An arginine projected from a helix of the transcriptional activator HlyU, in the midst of a site that also offered glutamates, a glutamine and a short loop. The binder was an antibody Fv, with its heavy chain (HC) and light chain (LC) each numbered sequentially.

Target: MFHCIVLDMSKLENTNIKVSSSSLNELQTRAASVAEQLALLSNTNRLLVLCHLLEGEQSVGDLQSQLELSQSALSQHLSKLRDAGMVATRRDRQTIFYRIADPRVQEMMEALYRIYCV

Starting design: VH: QVQLVQSGAEVKKPGASVKVSCKASGYTFTDYYINWVRQAPGQGLEWMGWINPGIGLMNYAQKVQGRVTMTADTSTSTAYMDLRSLRSDDTAVYYCARQGSSQSEPYTRRMDVWGQGTTVTVSS VL: DIVMTQTPLSLSVTPGQPASISCKSSQSLLDREGINELYWYLQKPGQPPQLLIYEASNRASGVPDRFSGSGSGTDFTLKISRVEAEDVGIYYCMQNLLYPLTFGQGTKVEIK

Predicted complex (target, then binder):
Amino acid sequence: MFHCIVLDMSKLENTNIKVSSSSLNELQTRAASVAEQLALLSNTNRLLVLCHLLEGEQSVGDLQSQLELSQSALSQHLSKLRDAGMVATRRDRQTIFYRIADPRVQEMMEALYRIYCV
Amino acid sequence: QVQLVQSGAEVKKPGASVKVSCKASGYTFTDYYINWVRQAPGQGLEWMGWINPGIGLMNYAQKVQGRVTMTADTSTSTAYMDLRSLRSDDTAVYYCARQGSSQSEPYTRRMDVWGQGTTVTVSS
Amino acid sequence: DIVMTQTPLSLSVTPGQPASISCKSSQSLLDREGINELYWYLQKPGQPPQLLIYEASNRASGVPDRFSGSGSGTDFTLKISRVEAEDVGIYYCMQNLLYPLTFGQGTKVEIK
């Protein structure tokens, strides 16, 4: 259940207060933001990239071998995740490592991990 | 009532390892991350990483990646931070701090309770 | 990494007078939900840090109302309306928008 999408209904139980138009605008904005993040995860390979990164940072080569993707296909997926702020990089000599950069993405992936992998 | 109690001070030589413990009480241990934060003498605070005891996942700061292992024993509600290949610039006070997760009540993302700190001195 | 810059680094205050500490981040701390991921801690002498303010403006449990946080985006302020002797220590801002979590350099508050 999405706490930020579902208003605290206990407040409504004790009053005759109606949800205002500004509260509806806030709810719609939050839903749109969540929908944008979920759209990025709706690709199997991007979802699997994030699943692997839950276990720690990984090089592009390691991710490629685990996903059985061409380097160019993987690079496009990583670029989309990076442009969205979901992942970040570091360089160690000639090797580039990826990690989850956003704690909210970490928490979302942990929730999925609890449901499907534990 | 919510409390984090850390192990005692350690003196180590360069190249050795240290393992600091952090025992939690007064709350559901598996509902919270445990962060590790260190403070070199006269310096500010530096985040080292966290462990999520509920699912066994960790996230380490790049500066200590490869030298640190964070573990948790849910049967004793105790988190551990093991730092290897110690250098003199690892001399610091090491703190554990709990942080709410999606499982905590209330759901929060703040480090609200800290351990008392463990002084680790690395000298030749 | 998000760099957190505090000013001043040291502050000497006459008891009962106000104090103000600035924290600036190298990028906006607003998350997708419109929440500023900015936190204030006080480290009193010989003690661990303690949480004062979370999400830029909310006082933690047990924190006196003379402490207030404000700001948004990249510019944040902690104010103490009337400094007391127990308020001495080092004040840190921290961000939790992106890993790694990062702290400001600290602002030492002393009584004059």

All structures and binding outcomes here were computer predictions, not measurements. Binder residues carry an HC or LC label, and unlabelled ones belong to the target.

That arginine, Arg104, initially formed a salt bridge with LC Glu37. Further along the helix, Gln106 lay against HC Trp50, and Glu110 was hydrogen-bonded to HC Tyr33 and HC Asn52. Each variant was made from the best design so far, called the template.

## Variant 1: LC 97

LC L97Q versus the template: predicted binding was stronger, and the edit was kept. In CDR-L3, the leucine's backbone had hydrogen-bonded to Arg104, whereas the glutamine only brushed Ala101, Asp102 and Pro103. LC Asp31 gained a salt bridge with Arg104, while HC Ile55 left Arg114. The benefit may therefore have been indirect.

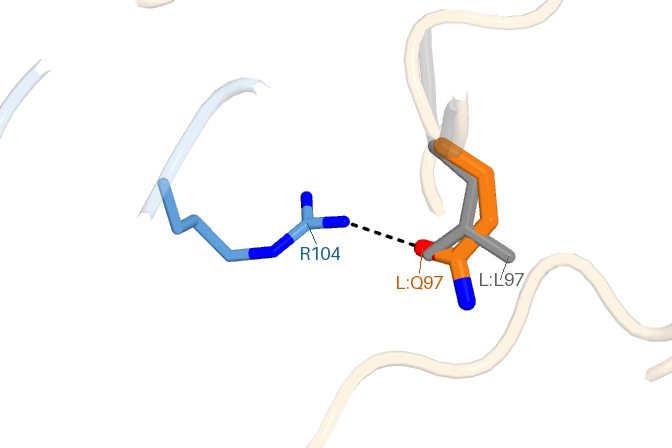
LC L97Q beside Arg104, with the old side chain gray, the new one orange and the target blue. Dashes in these pictures mark polar contacts in a single prediction; the text follows the consensus of the predictions, so the two can differ.

## Variant 2: HC 57 and 58

Once HC L57F/M58Q was made, the binder was predicted to grip more tightly, and both edits were carried forward. At HC 57 in CDR-H2, leucine had rested on Leu54; phenylalanine also reached Glu55 and Tyr113. HC 58 lost its faint contact with Leu54. The ring's broader surface plausibly helped, although neither edit was tested alone.

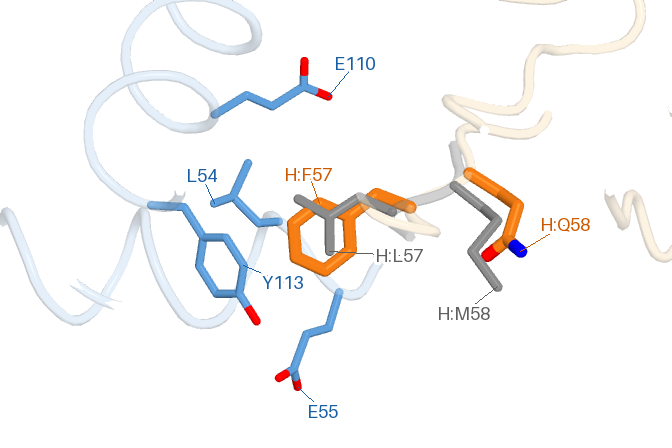
HC L57F/M58Q with Leu54, Glu55, Glu110 and Tyr113.

## Variant 3: HC 52 and CDR-H3

With HC N52Q/S101Y/Y107F/R109Y, the target was expected to be held far more weakly, so the template stayed. HC Asn52 had hydrogen-bonded to Glu110, while HC Tyr107 and HC Arg109 had given Glu107 a hydrogen bond and a salt bridge. HC Ser101 had lacked a steady partner. Disturbing these polar pairings may have hurt, but no reliable structure emerged to assign blame.

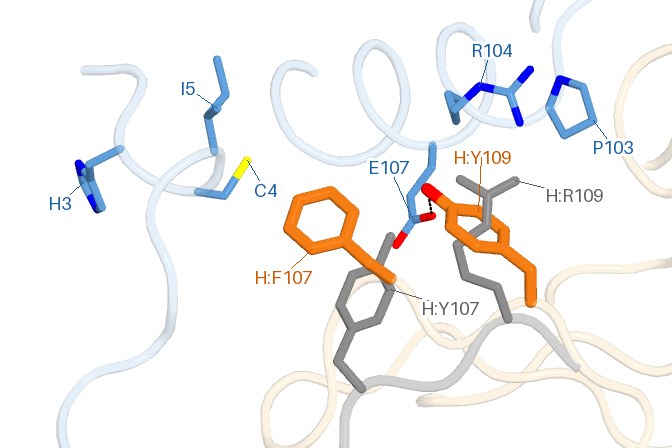
HC Y107F/R109Y with His3, Pro103, Arg104 and Glu107.

## Variant 4: HC 50

Calculations indicated that HC W50Y disfavored complex formation, and it was dropped. The CDR-H2 tryptophan had pressed against Gln106, whereas tyrosine hydrogen-bonded to Gln106 and Glu110. Polar groups must shed water to pair at an interface, so the new bonds may not have repaid the loss of the larger ring.

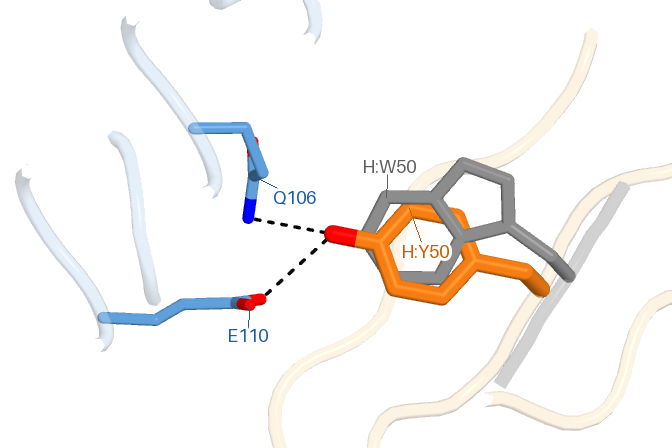
HC W50Y with Gln106 and Glu110.

## Variant 5: HC 52 and 100, LC 35 and 98

Following HC N52A/G100K and LC I35L/L98A, the modelled complex was far less stable, and the set was discarded. The alanines removed the amide that had bonded to Glu110 and the leucine that had touched Ala101. HC Gly100 had made no lasting contact, and LC Ile35 had only grazed Arg104. The variant could not be placed with confidence, leaving the cause unresolved.

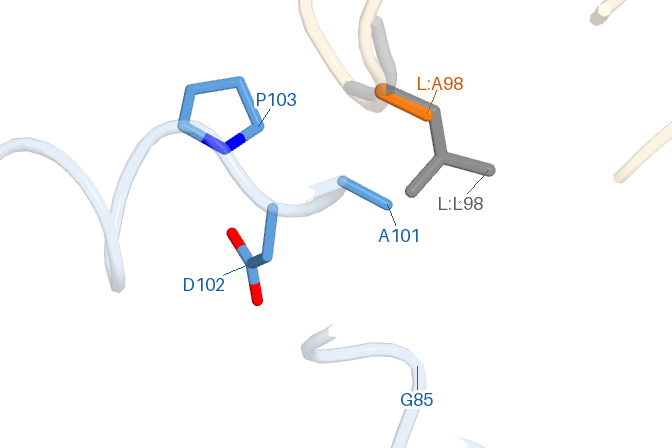
LC L98A with Gly85, Ala101, Asp102 and Pro103.

## Variant 6: HC 101 and 103, LC 33 and 99

The HC S101K/Q103S plus LC E33N/Y99F mutant looked like an improvement in predicted binding and became the template. In CDR-L3, LC Phe99 preserved the tyrosine's contacts, including a backbone pairing with Ala101. It added packing against Ile100 and Asp102, and its backbone bonded to target Arg99.

LC 33 switched from Arg104 to Arg30. HC 103 let go of Arg114, while HC Lys101 brought a like charge near it. Elsewhere, HC Asn59 and HC Ser102 gained hydrogen bonds to Gln106 and Glu107, respectively, and HC Tyr107 lost its bond to Glu107. A closer fit along the target loop may have outweighed the costs, but no edit was isolated.

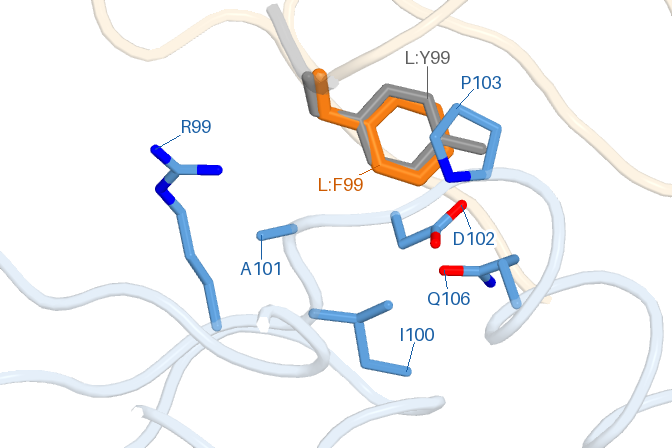
LC Y99F with target residues Arg99 through Pro103 and Gln106.

## Variant 7: LC 37 and 99

LC E37Q/F99Y versus the template: computed binding was weaker, and neither edit was kept. Neutralizing LC Glu37 in CDR-L1 reduced its salt bridge with Arg104 to a glancing contact. Restoring tyrosine at LC 99 gave up the contacts with target Arg99, Ile100 and Asp102. Either loss, or both, could have mattered.

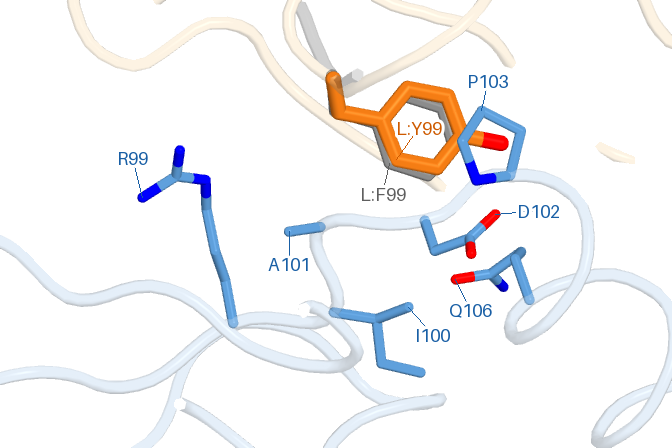
LC F99Y with target residues Arg99 through Pro103 and Gln106.

## Variant 8: LC 31

Once LC D31F was made, the binder was predicted to grip about as tightly as the template, which was retained. The CDR-L1 aspartate had by then only skimmed Arg104, and phenylalanine lay against it. Aromatic rings can pair well with arginine, but here that may merely have offset the loss of a nearby negative charge.

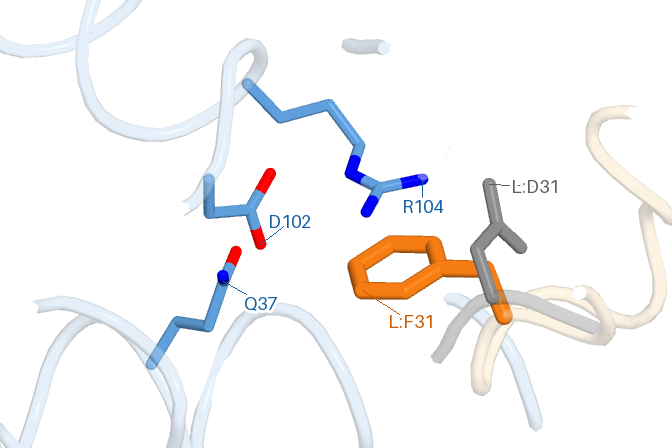
LC D31F with Gln37, Asp102 and Arg104.

## Variant 9: HC 52

With HC N52Y, the target was expected to be held far more weakly, and the edit was rejected. Tyrosine still touched Glu110 but lacked the asparagine's hydrogen bond, and new contacts elsewhere did not compensate. This CDR-H2 position apparently needed a compact donor at the proper distance from the carboxylate, which is costly to cover without a partner.

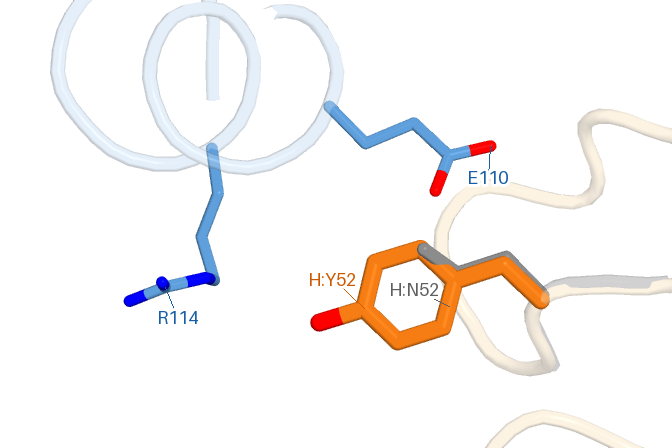
HC N52Y with Glu110 and Arg114.

## Variant 10: HC 50, 57 and 107, LC 98

Calculations indicated that HC W50H/F57P/Y107S with LC L98K strongly disfavored complex formation, so the template stood. The edits replaced the rings covering Gln106 and the Leu54, Glu55 and Tyr113 patch, and put a charge where leucine had met Ala101. HC Tyr107 had no longer had a steady contact. Lost packing was a reasonable suspect, though there was no dependable structure to confirm it.

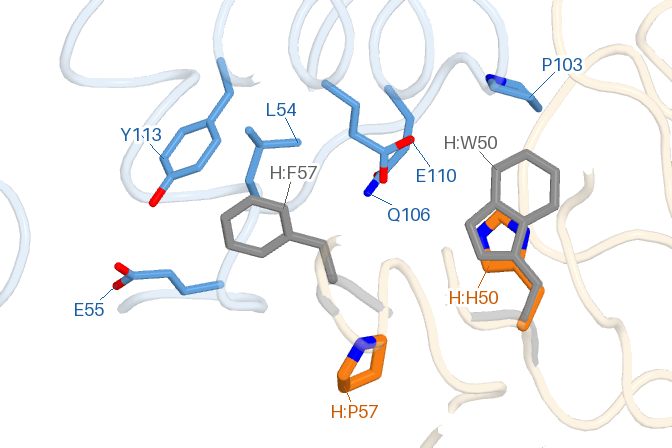
HC W50H/F57P, laid onto the template's pose, with Leu54, Glu55, Gln106 and Tyr113.

## Variant 11: HC 103

Following HC S103D, the modelled complex was about equally stable, and serine was retained. Neither side chain at this CDR-H3 position engaged the target consistently, which probably explained why the added charge made little difference.

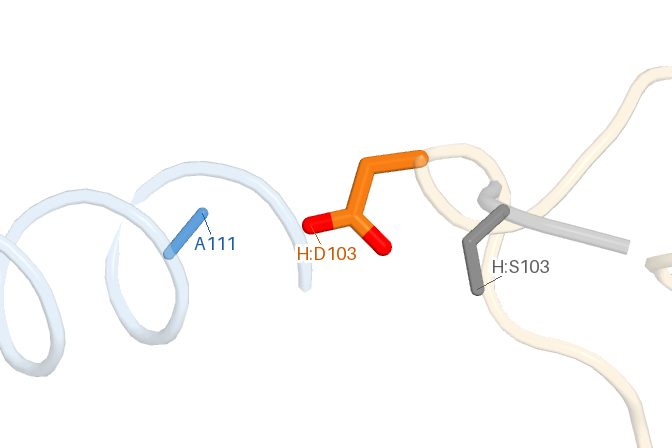
HC S103D near Ala111, with the old binder laid onto the new pose.

## Variant 12: HC 109

Honestly, the HC R109V mutant looked like a wash in the predictions, and it was not kept. The CDR-H3 arginine had leaned on Arg104 despite their like charges, whereas valine made no lasting contact. HC Arg110 gained a salt bridge with Glu107. That bridge and the relief of repulsion may have balanced the lost packing.

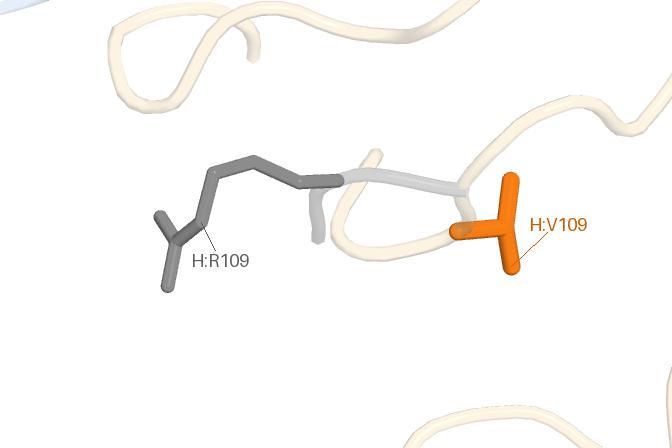
HC R109V, with the old binder laid onto the new pose and no target residue close enough to draw.

## Variant 13: LC 96

LC N96D versus the template: predicted binding was stronger, and the edit was adopted. Both residues hydrogen-bonded to Arg104 through the CDR-L3 backbone, so that contact did not explain the gain. HC Tyr33 picked up Glu107, and HC Arg109 stopped pressing on Arg104. Longer-range attraction between the new carboxylate and Arg104 was one possible contribution.

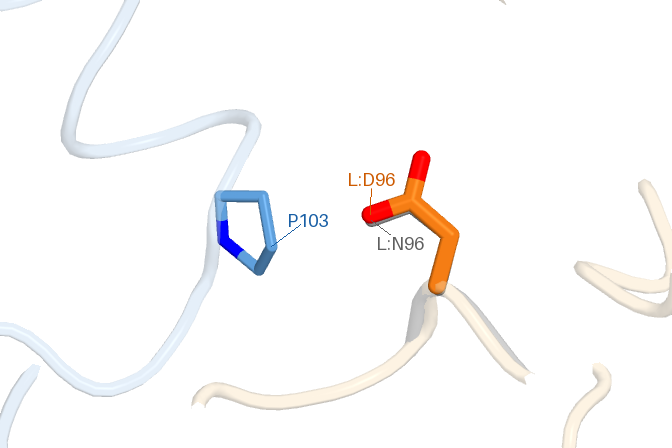
LC N96D with Pro103.

## Variant 14: LC 99

Once LC F99M was made, the binder was predicted to grip more loosely, so phenylalanine stayed. Methionine preserved the backbone pairing with Ala101 and still touched Ile100 and Pro103, but lost target Arg99, Asp102 and Gln106. A flexible chain seemingly covered this stretch less well than a flat ring.

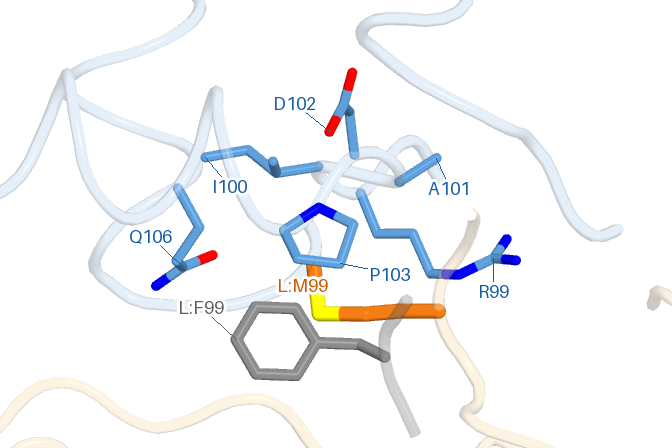
LC F99M with target residues Arg99 through Pro103 and Gln106.

## What the predictions favored

The best design was variant 13, with predicted binding far better than at the start. It carried HC L57F/M58Q/S101K/Q103S and LC E33N/N96D/L97Q/Y99F.

Final design: VH: QVQLVQSGAEVKKPGASVKVSCKASGYTFTDYYINWVRQAPGQGLEWMGWINPGIGFQNYAQKVQGRVTMTADTSTSTAYMDLRSLRSDDTAVYYCARQGKSSSEPYTRRMDVWGQGTTVTVSS VL: DIVMTQTPLSLSVTPGQPASISCKSSQSLLDRNGINELYWYLQKPGQPPQLLIYEASNRASGVPDRFSGSGSGTDFTLKISRVEAEDVGIYYCMQDQLFPLTFGQGTKVEIK

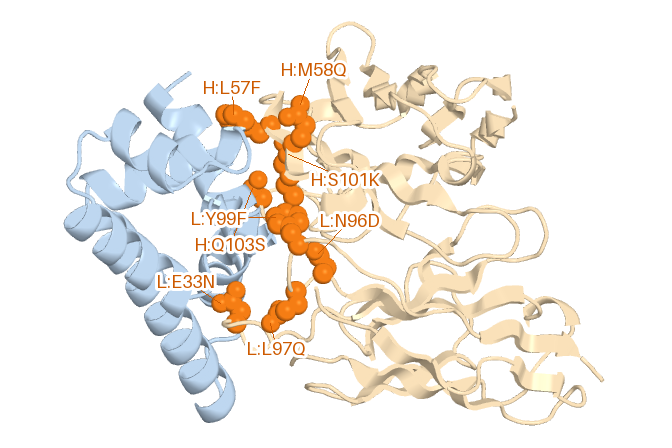
The final complex, with the target pale blue, the binder pale orange and side chains that differ from the start as orange spheres.

Along the target helix, the predictions favored a compact hydrogen-bond donor, asparagine, at HC 52 for Glu110, and a broad tryptophan at HC 50 against Gln106. The target loop suited phenylalanine at LC 99. Phenylalanine also appeared to suit HC 57, against Leu54 and Tyr113, though it was never tested alone.

Around Arg104, they favored a polar, acidic LC surface: aspartate at LC 96, glutamine at LC 97 and probably the salt-bridging glutamate at LC 37. LC 31, HC 103 and HC 109 tolerated the single edits tried. The changes to avoid, by these predictions, were tyrosine at HC 50 or HC 52, methionine at LC 99, and combinations that stripped several established contacts from the helix and loop at once.